The surface that the binder covered, on a DUF190 domain-containing protein from Cyanophyceae, ran along a helix and its flanking loops and took in parts of a later helical stretch and the end of the chain. The binder was an antibody Fv. Every structure and binding outcome here came from computation, and none was measured.

Target sequence: MKVWKQLSIYTSEGSRLGTRALHTAMIATALEQGLYSAIAVKSMEGFGPQMAIPTANHMALDSDLPIEVRIIDEPERINEFLASQRDTLGTCVVVLRDIEIFWAPQS

Starting design: VH: EVQLVESGGGLVQPGGSLRLSCAASGFTLNKYEMNWVRQAPGKGLEWVSYIQARRDITYYADSVKGRFTISRDNAKNSLYLQMNSLRAEDTAVYYCARLPLVILSPENSPHWGQGTLVTVSS VL: DIQLTQSPSSLSASVGDRVTITCQASQDVDGWLNWYQQKPGKAPKLLIYDAISLETGVPSRFSGSGSGTDFTFTISSLQPEDIATYYCQQISLLPRTTFGGGTKVEIK

Folding the sequences together gives this model.
């Protein structure tokens, strides 16, 4: 059985890296470093450490829903990615967990 | 110091083949995505091909798809462009380039080689 | 593919003039746009990345602005060493990258 890691980066729709959305920049960086898989998952609602709930009920264009970026790969690759992104991720909640790979298609 | 040195350019007849090499030093080539970019005499820059870091996922411009193949040899820290079925419009200076999507630090900045000239002529 | 249209294709200006070059993308590229300077016989040199960010060691007279589809590159006070061709480049995830047609800048 192969044990990999899932990296979960919790960010938001309005979080930026320069002029780009932070979640898009993280996926681009993962692609650039050759990680196995990276996706962004947008929430319907939720809150983070700031204890505020973004809501669409005030019809605001600046509603800032939580986004989770999920990246999976072998532990060494995930650790390399985290080391390279330390400064960028300094404001994000970052979670690691071990995952069992049942089936991973080869690229 | 990061360096990219292209070689293998020259004169070739239409329909011929040529293999370009790019020797990398100062970094491990396999850890970065790599590109070929060309520039016809007096013309602008045209992206040609891409290979992903650590994996053999590749992309090509439509103008070269099916004729050109990008590859690397990690033991030699070198990038290659195999060019087949060459046409007059492939005449250009070919650059090997490390073109990051996201610039996070000085070592993650773009790096270009000096270029190697390919001339396709009867 | 994403097409980048640069304007103008060439220009002449005097030392000290403000120079403005535009780049228009055929579809929204967010802030994923760079500006390069290329002098004859040399490889391109990055000046501006992420539409607005100045690369290390690049003089502050160079600047970029815009997002989405409309981008502007400005030289606030043209210097003799700024004679070059300037290219915009987009770097979306797929397709990977394309370049604008270039703008040749000359001194009167």
């Amino acid at each position: 059985m192969k044990v990999w890691k899932q990296l979960s980066i919790y960010t938001s729709e309005g979080s930026r890296l320069g002029t780009r959305a932070l979640h898009t920049a993280m996926i681009a960086t993962a692609l650039e470093q050759g990680l196995y898989s990276a996706i962004a998952v947008k929430s319907m609602e939720g809150f983070g450490p700031q204890m505020a709930i973004p809501t669409a009920n005030h019809m605001a264009l600046d509603s800032d829903l939580p986004i989770e970026v999920r990246i999976i790969d072998e532990p060494e690759r995930i650790n390399e990615f985290l080391a390279s992104q330390r400064d960028t991720l300094g404001t994000c909640v970052v979670v690691l967990r071990d995952i069992e790979i049942f089936w991973a298609p080869q690229s | 110091e990061v360096q990219l040195v292209e070689s293998g350019g020259g004169l070739v007849q239409p329909g011929g083949s040529l293999r370009l090499s790019c020797a990398a030093s100062g970094f491990t080539l396999n850890k970065y995505e790599m590109n070929w970019v060309r520039q016809a005499p007096g013309k602008g820059l045209e992206w040609v091909s891409y290979i992903q870091a650590r994996r053999d996922i590749t992309y090509y411009a439509d103008s070269v798809k099916g004729r050109f193949t990008i590859s690397r040899d990690n033991a030699k820290n070198s990038l290659y462009l195999q060019m087949n079925s060459l046409r007059a419009e492939d005449t250009a200076v070919y650059y090997c380039a490390r073109l990051p999507l996201v610039i996070l630090s000085p070592e993650n900045s773009p790096h270009w080689g000096q270029g190697t000239l390919v001339t396709v002529s009867s | 593919d994403i097409q980048l249209t640069q304007s103008p294709s060439s220009l002449s200006a005097s030392v000290g003039d403000r120079v403005t070059i535009t780049c228009q993308a055929s579809q929204d590229v967010d802030g994923w746009l760079n500006w390069y300077q290329q002098k004859p016989g040399k490889a391109p040199k990055l000046l501006i990345y992420d539409a607005i960010s100045l690369e290390t060691g690049v003089p502050s007279r160079f600047s970029g602005s815009g997002s989405g589809t409309d981008f502007t590159f400005t030289i606030s006070s043209l210097q003799p060493e700024d004679i070059a061709t300037y290219y915009c480049q987009q770097i979306s995830l797929l397709p990977r990258t394309t370049f604008g047609g270039g703008t040749k800048v000359e001194i009167k």

Binder residues are prefixed H: (heavy) or L: (light) and numbered sequentially along each chain, not by an antibody scheme. Unprefixed residues are the target's. The starting design, the first running best, could not be placed reliably on the target.

Step 1 made H:Y50M + H:A53L in CDR-H2, with L:L93S in CDR-L3. The old residues had no assignable contacts. The variant was predicted to reduce binding relative to the running best. Its placement was also uncertain, so contacts offered no explanation, and it was dropped.

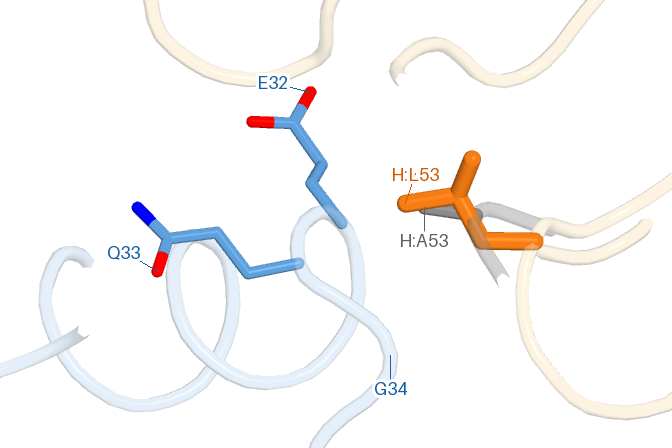
H:A53L beside Glu32, Gln33 and Gly34, with the old side chain gray, the new one orange and target residues blue. Dashes in these pictures mark polar contacts in a single prediction; only those that persist from model to model count as bonds in the text.

Step 2 made H:R55G + H:L104E + L:L93I, in CDR-H2, CDR-H3 and CDR-L3, again without known contacts. Once these were introduced, the modelled interaction weakened. No dependable pose emerged, and the start was retained.

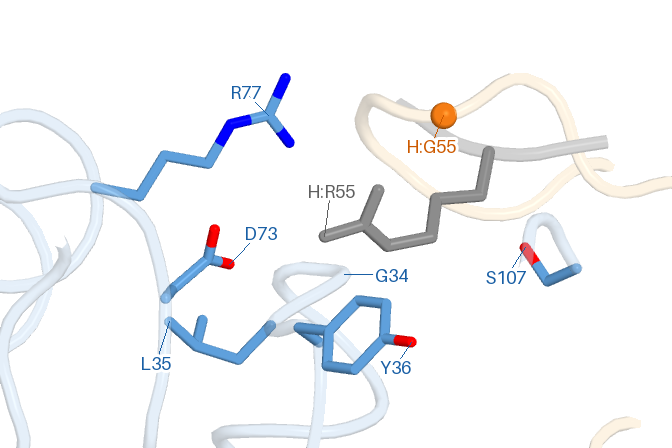
H:R55G near Gly34, Tyr36, Asp73 and Ser107.

Step 3 concerned H:R55K + H:L104Y + L:G31Y, the last in CDR-L1, all at positions with unknown partners. The set hurt predicted binding. It kept one positive charge and added two aromatic rings, but remained unplaced and was discarded.

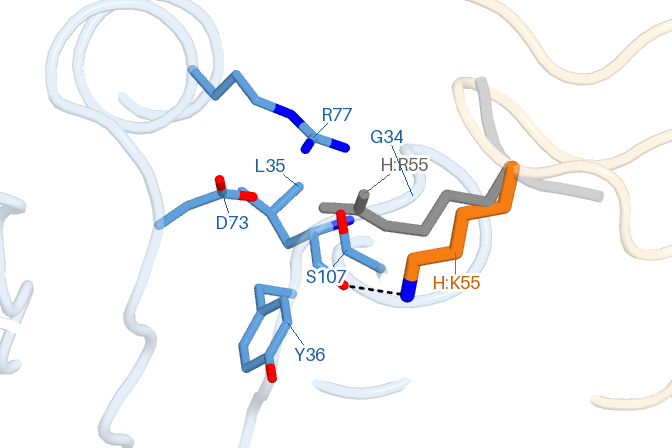
H:R55K near Gly34, Tyr36, Asp73 and Ser107.

Step 4 made H:Q52N in CDR-H2, where the glutamine had no established partner. Incorporating it boosted predicted affinity greatly. The binder now had a credible pose, with H:Asn52 hydrogen-bonded to the backbone of Leu31. Asparagine is one methylene shorter, which probably set its amide at a suitable distance. This became the running best.

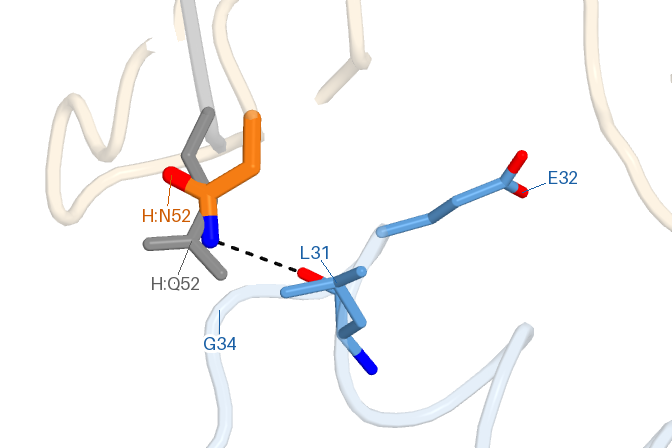
H:Q52N beside Leu31, Glu32 and Gly34.

Step 5 made H:E33N in CDR-H1. H:Glu33 had rested against Glu32 despite their shared negative charge. The computed result was a large loss relative to the running best. Removing the apparent repulsion left no reliable pose; perhaps the glutamate's packing mattered more than its charge. H:Glu33 stayed.

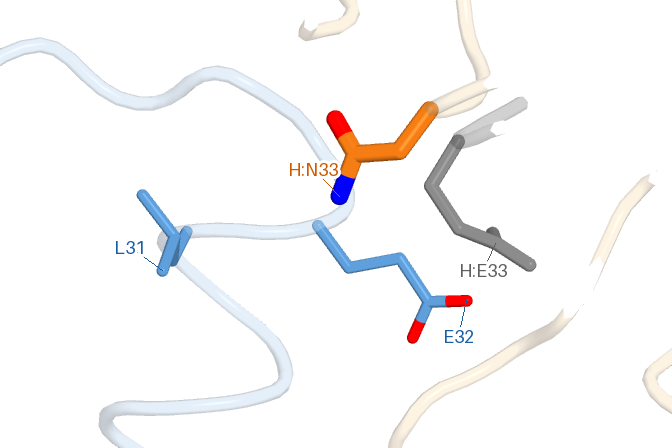
H:E33N beside Leu31 and Glu32.

Step 6 made H:I103V in CDR-H3, where isoleucine had only grazed Arg20. The prediction marked it as probably a neutral change. Valine grazed Arg20 too, suggesting that the missing carbon had contributed little. The running best was unchanged.

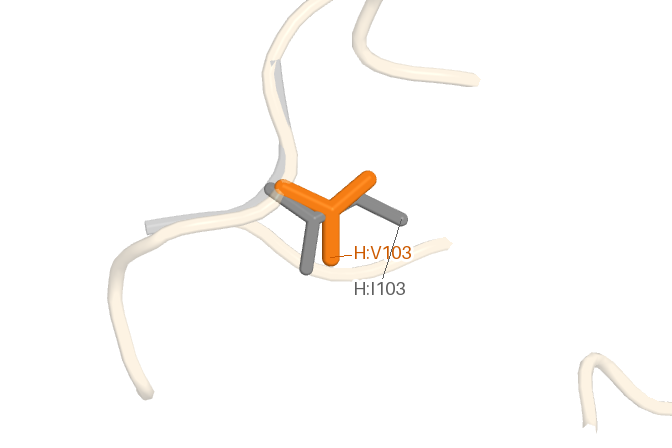
H:I103V, with no target residue close enough to be drawn.

Step 7 made H:Y50G + H:L104F + L:D50N. H:Tyr50 had brushed Leu31 and Glu32, and H:Leu104 had leaned on Leu17. L:Asp50, in CDR-L2, had packed and formed a salt bridge with Arg20 while its backbone hydrogen-bonded to Thr19. The variant sharply reduced predicted binding and was dropped. Its pose became uncertain. Neutralizing the aspartate was a plausible cause, though inseparable from the other changes.

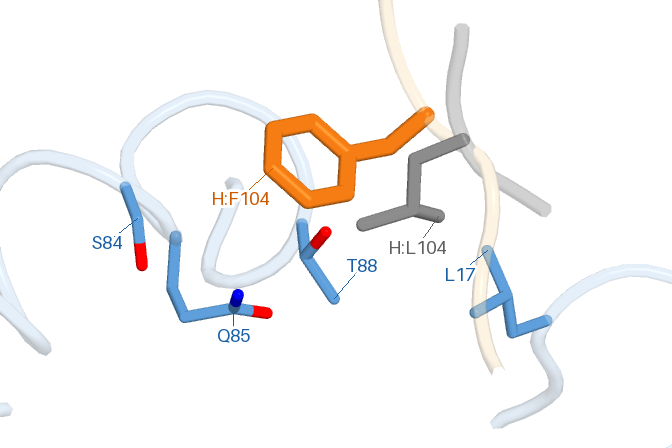
H:L104F near Leu17, Gln85 and Thr88.

Step 8 made H:Y50L + H:L101I + H:V102L. The tyrosine had skimmed Leu31 and Glu32. In CDR-H3, H:Leu101 had packed against Ala28 and Glu32, with hydrogen bonds from its backbone to Arg20 and Glu32, and H:Val102 had touched Ala25. With these introduced, the modelled interaction strengthened. H:Leu50 made no lasting contact, H:Ile101 kept its predecessor's partners, and H:Leu102 reached Leu17 and Thr29. H:Leu104 left Leu17, while H:Arg55 gained a hydrogen bond to Ser107. A closer hydrophobic fit may have helped, but this step could not apportion credit. All three changes entered the running best.

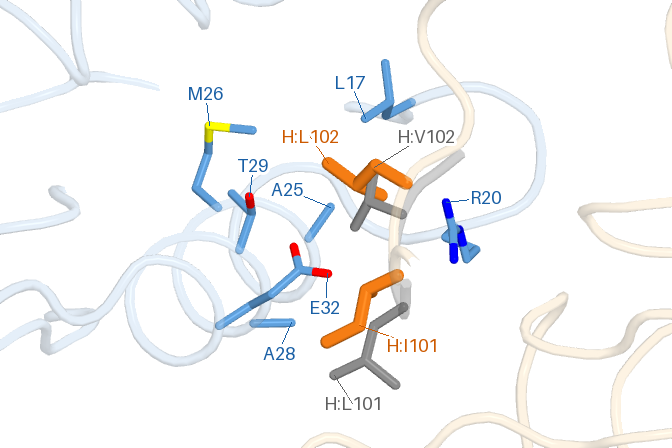
H:V102L + H:L101I near Leu17, Ala25, Ala28, Thr29 and Glu32.

Step 9 concerned L:D30A in CDR-L1. The aspartate had formed a salt bridge with Arg16 and a hydrogen bond to the Ala21 backbone. The change hurt predicted binding badly and was rejected. Alanine made neither interaction. The heavy chain gained an H:Arg55 salt bridge to Asp73 and packing on Ala25 and Leu17, but lost hydrogen bonds to Leu31 and Glu32. The carboxylate had apparently helped position the whole Fv.

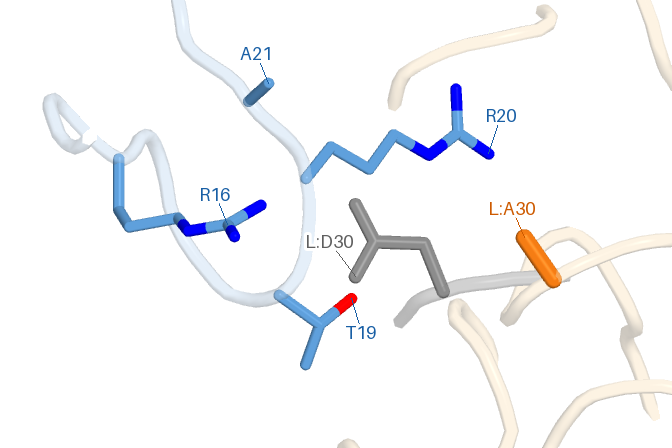
L:D30A near Arg16, Thr19, Arg20 and Ala21.

Step 10 repeated H:E33N on the current running best, where H:Glu33 still lay against Glu32. Incorporating it greatly reduced predicted affinity. The pose was again unreliable, so the intervening changes had evidently not made this replacement tolerable. It was discarded.

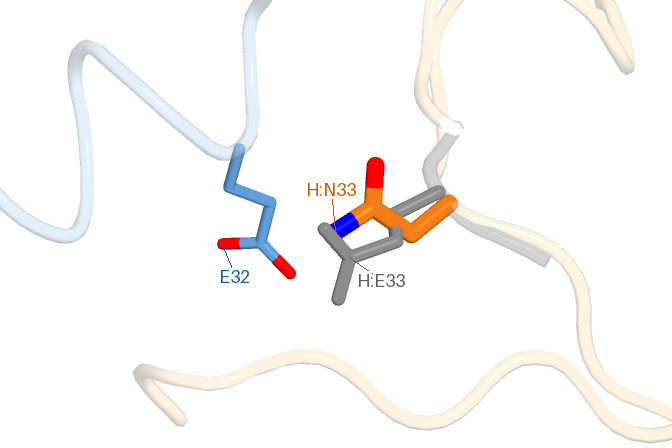
H:E33N beside Glu32.

Step 11 made H:N52Y + L:D30E + L:D50S. The old residues had bonded to the Leu31 backbone, to Arg16 and Ala21, and to Thr19 and Arg20, respectively. The computed result was a large loss against the running best, which stood. No trustworthy pose remained. With several polar anchors altered together, the effect of merely lengthening L:Asp30 stayed unknown.

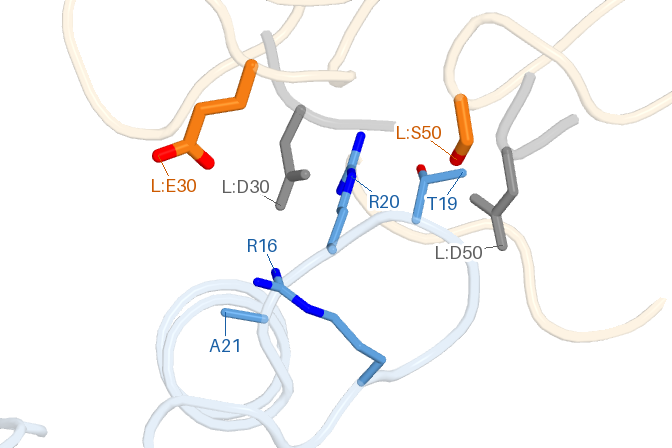
L:D50S + L:D30E near Arg16, Thr19, Arg20 and Ala21.

Step 12 made the reversion H:I101L. Isoleucine had packed against Ala28 and Glu32, its backbone bonding to Arg20 and Glu32. The prediction indicated probably a much worse binder. Leucine kept those contacts, and only the H:Arg55 bond to Ser107 disappeared, which hardly explained so large a drop. Isoleucine's branching next to the backbone may have steadied the loop, and it was kept.

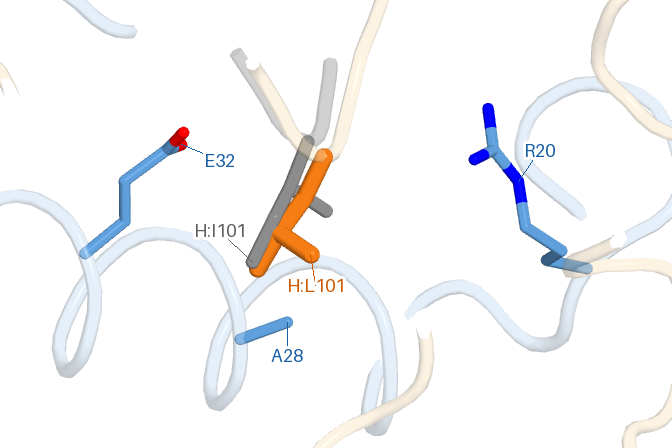
H:I101L beside Arg20, Ala28 and Glu32.

Step 13 made H:N52L, replacing the amide bonded to the Leu31 backbone. The variant reduced predicted binding substantially and was dropped. Leucine packed against Leu31, but H:Glu33 left Glu32 and H:Ala53 lost its backbone-to-backbone hydrogen bond with that residue. A side chain of similar size without the amide seemed unable to hold this region in register, even with added H:Leu102 packing on Ala25.

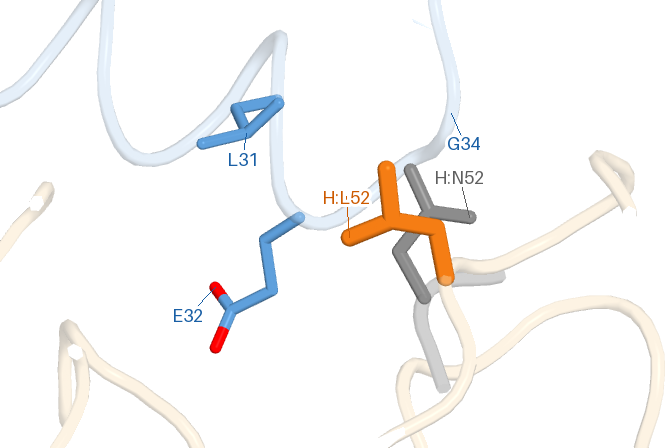
H:N52L beside Leu31, Glu32 and Gly34.

Step 14 made H:I57L + L:D50G + L:L93F. H:Ile57, in CDR-H2, had grazed Ser107, L:Asp50 had held Thr19 and Arg20, and L:Leu93 had rested on Ala28. Once these were introduced, the modelled interaction weakened greatly. The binder could no longer be placed, and the set was discarded. Loss of the salt bridge or crowding at Ala28 could each have contributed.

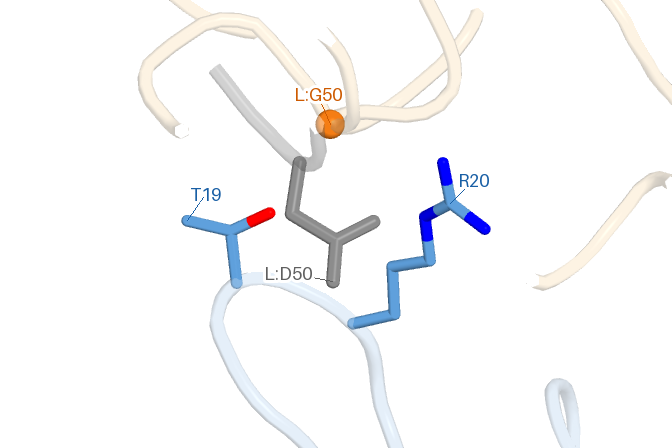
L:D50G beside Thr19 and Arg20.

Step 15 concerned H:E33S + H:L102V + L:W32F. H:Glu33 had touched Glu32, H:Leu102 had covered Leu17 and Thr29, and L:Trp32, in CDR-L1, had spanned Arg20, Thr24 and Ala25. The set hurt predicted binding severely and was rejected. Serine hydrogen-bonded to the Glu32 backbone, valine shifted to Ala25, and phenylalanine kept only Arg20 and Thr24. H:Leu104 returned to Leu17, but the H:Ala53 bond to Glu32 and the H:Arg55 bond to Ser107 were lost. Together, the smaller side chains probably filled the interface less well.

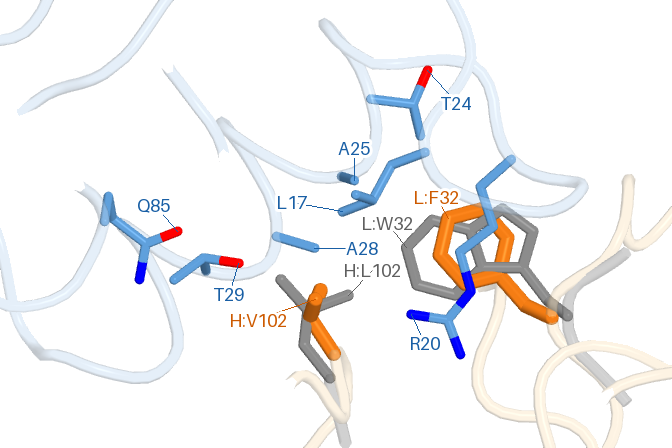
H:L102V + L:W32F near Leu17, Arg20, Thr24, Ala25 and Thr29.

Step 16 made H:N52Y alone, at the asparagine bonded to the Leu31 backbone. Incorporating it reduced predicted affinity steeply. Like leucine, tyrosine packed against Leu31 while H:Glu33 and H:Ala53 lost their contacts with Glu32. New contacts with Tyr36, Ser107 and Arg20 did not compensate. The position appeared to need a short hydrogen-bonding side chain, and asparagine stayed.

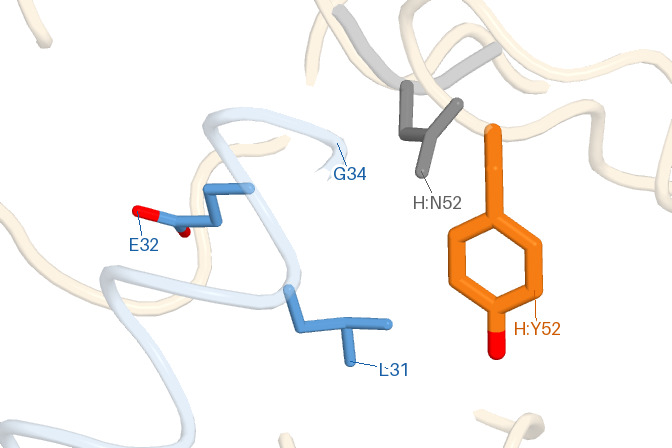
H:N52Y beside Leu31, Glu32 and Gly34.

Step 17 made H:R55Y. The arginine had lain against Gly34 and Tyr36 and hydrogen-bonded to Ser107. The computed result was a large loss relative to the running best. Tyrosine kept the packing without the hydrogen bond. H:Leu102 picked up Arg20 and Ala25, but H:Asn52 lost its bond to Leu31 and H:Glu33 left Glu32. The stiff ring may have displaced the loop, and it was not adopted.

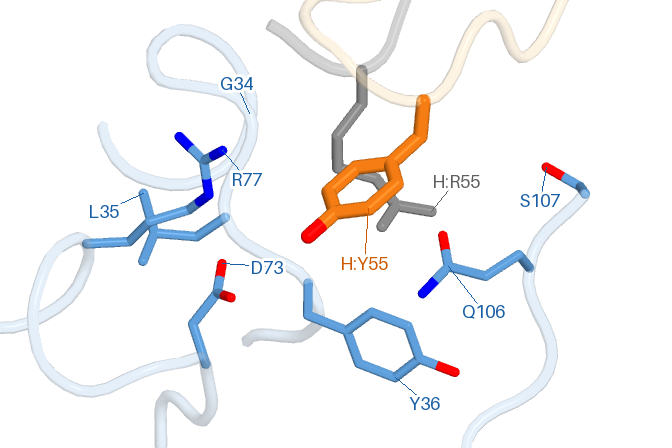
H:R55Y near Gly34, Tyr36 and Ser107.

Step 18 made L:D50Y, at the aspartate paired with Arg20 and backbone-bonded to Thr19. The prediction pointed to probably a much worse binder, and the change was dropped. No reliable pose remained, as with asparagine, serine and glycine here in combined changes. All lacked the negative charge, suggesting that the salt bridge mattered, although tyrosine's bulk may also have interfered.

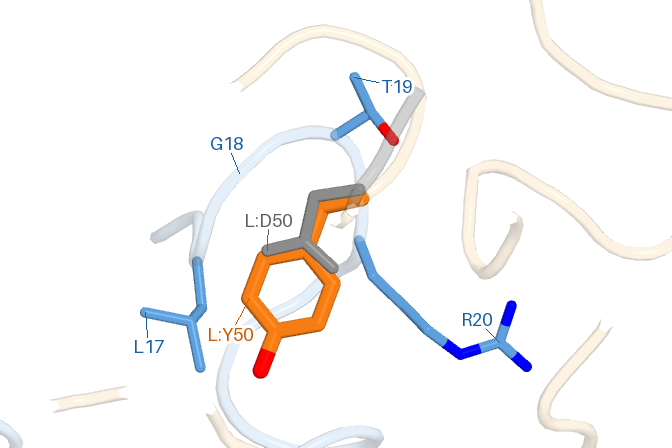
L:D50Y near Leu17, Thr19 and Arg20.

The overall best was the step 8 design, carrying H:Y50L + H:Q52N + H:L101I + H:V102L. It was predicted to bind far better than the start, with moderate confidence in its interface.

Final design: VH: EVQLVESGGGLVQPGGSLRLSCAASGFTLNKYEMNWVRQAPGKGLEWVSLINARRDITYYADSVKGRFTISRDNAKNSLYLQMNSLRAEDTAVYYCARLPILILSPENSPHWGQGTLVTVSS VL: DIQLTQSPSSLSASVGDRVTITCQASQDVDGWLNWYQQKPGKAPKLLIYDAISLETGVPSRFSGSGSGTDFTFTISSLQPEDIATYYCQQISLLPRTTFGGGTKVEIK

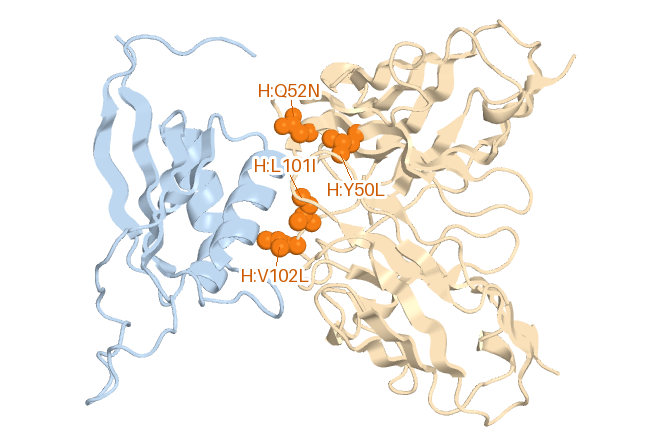
The final complex, with the target pale blue, the binder pale orange and side chains that differ from the start as orange spheres.

The predictions favored polar anchors at both ends of the target helix. At the arginine-bearing loop, they favored aspartates at L:30 and L:50, facing Arg16 and Arg20. At the far end, they favored asparagine at H:52 for the Leu31 backbone, glutamate at H:33 despite nearby Glu32, and arginine at H:55, reaching Tyr36 and Ser107. H:Ala53 bonded to Glu32 there too, and H:Arg54, never varied, formed a salt bridge with Glu80.

Between the anchors, the models preferred branched hydrophobic packing, most clearly isoleucine at H:101 over Ala28 and Glu32. H:Leu102, L:Trp32 and L:Leu93 also covered the helix, though none was tested alone, while H:103 tolerated valine. The changes to avoid, by these predictions, were removing the light-chain carboxylates, putting asparagine at H:33 or leucine at H:101, lengthening the amide at H:52, and trading the hydrogen bonds at H:52 or H:55 for hydrophobic or aromatic packing.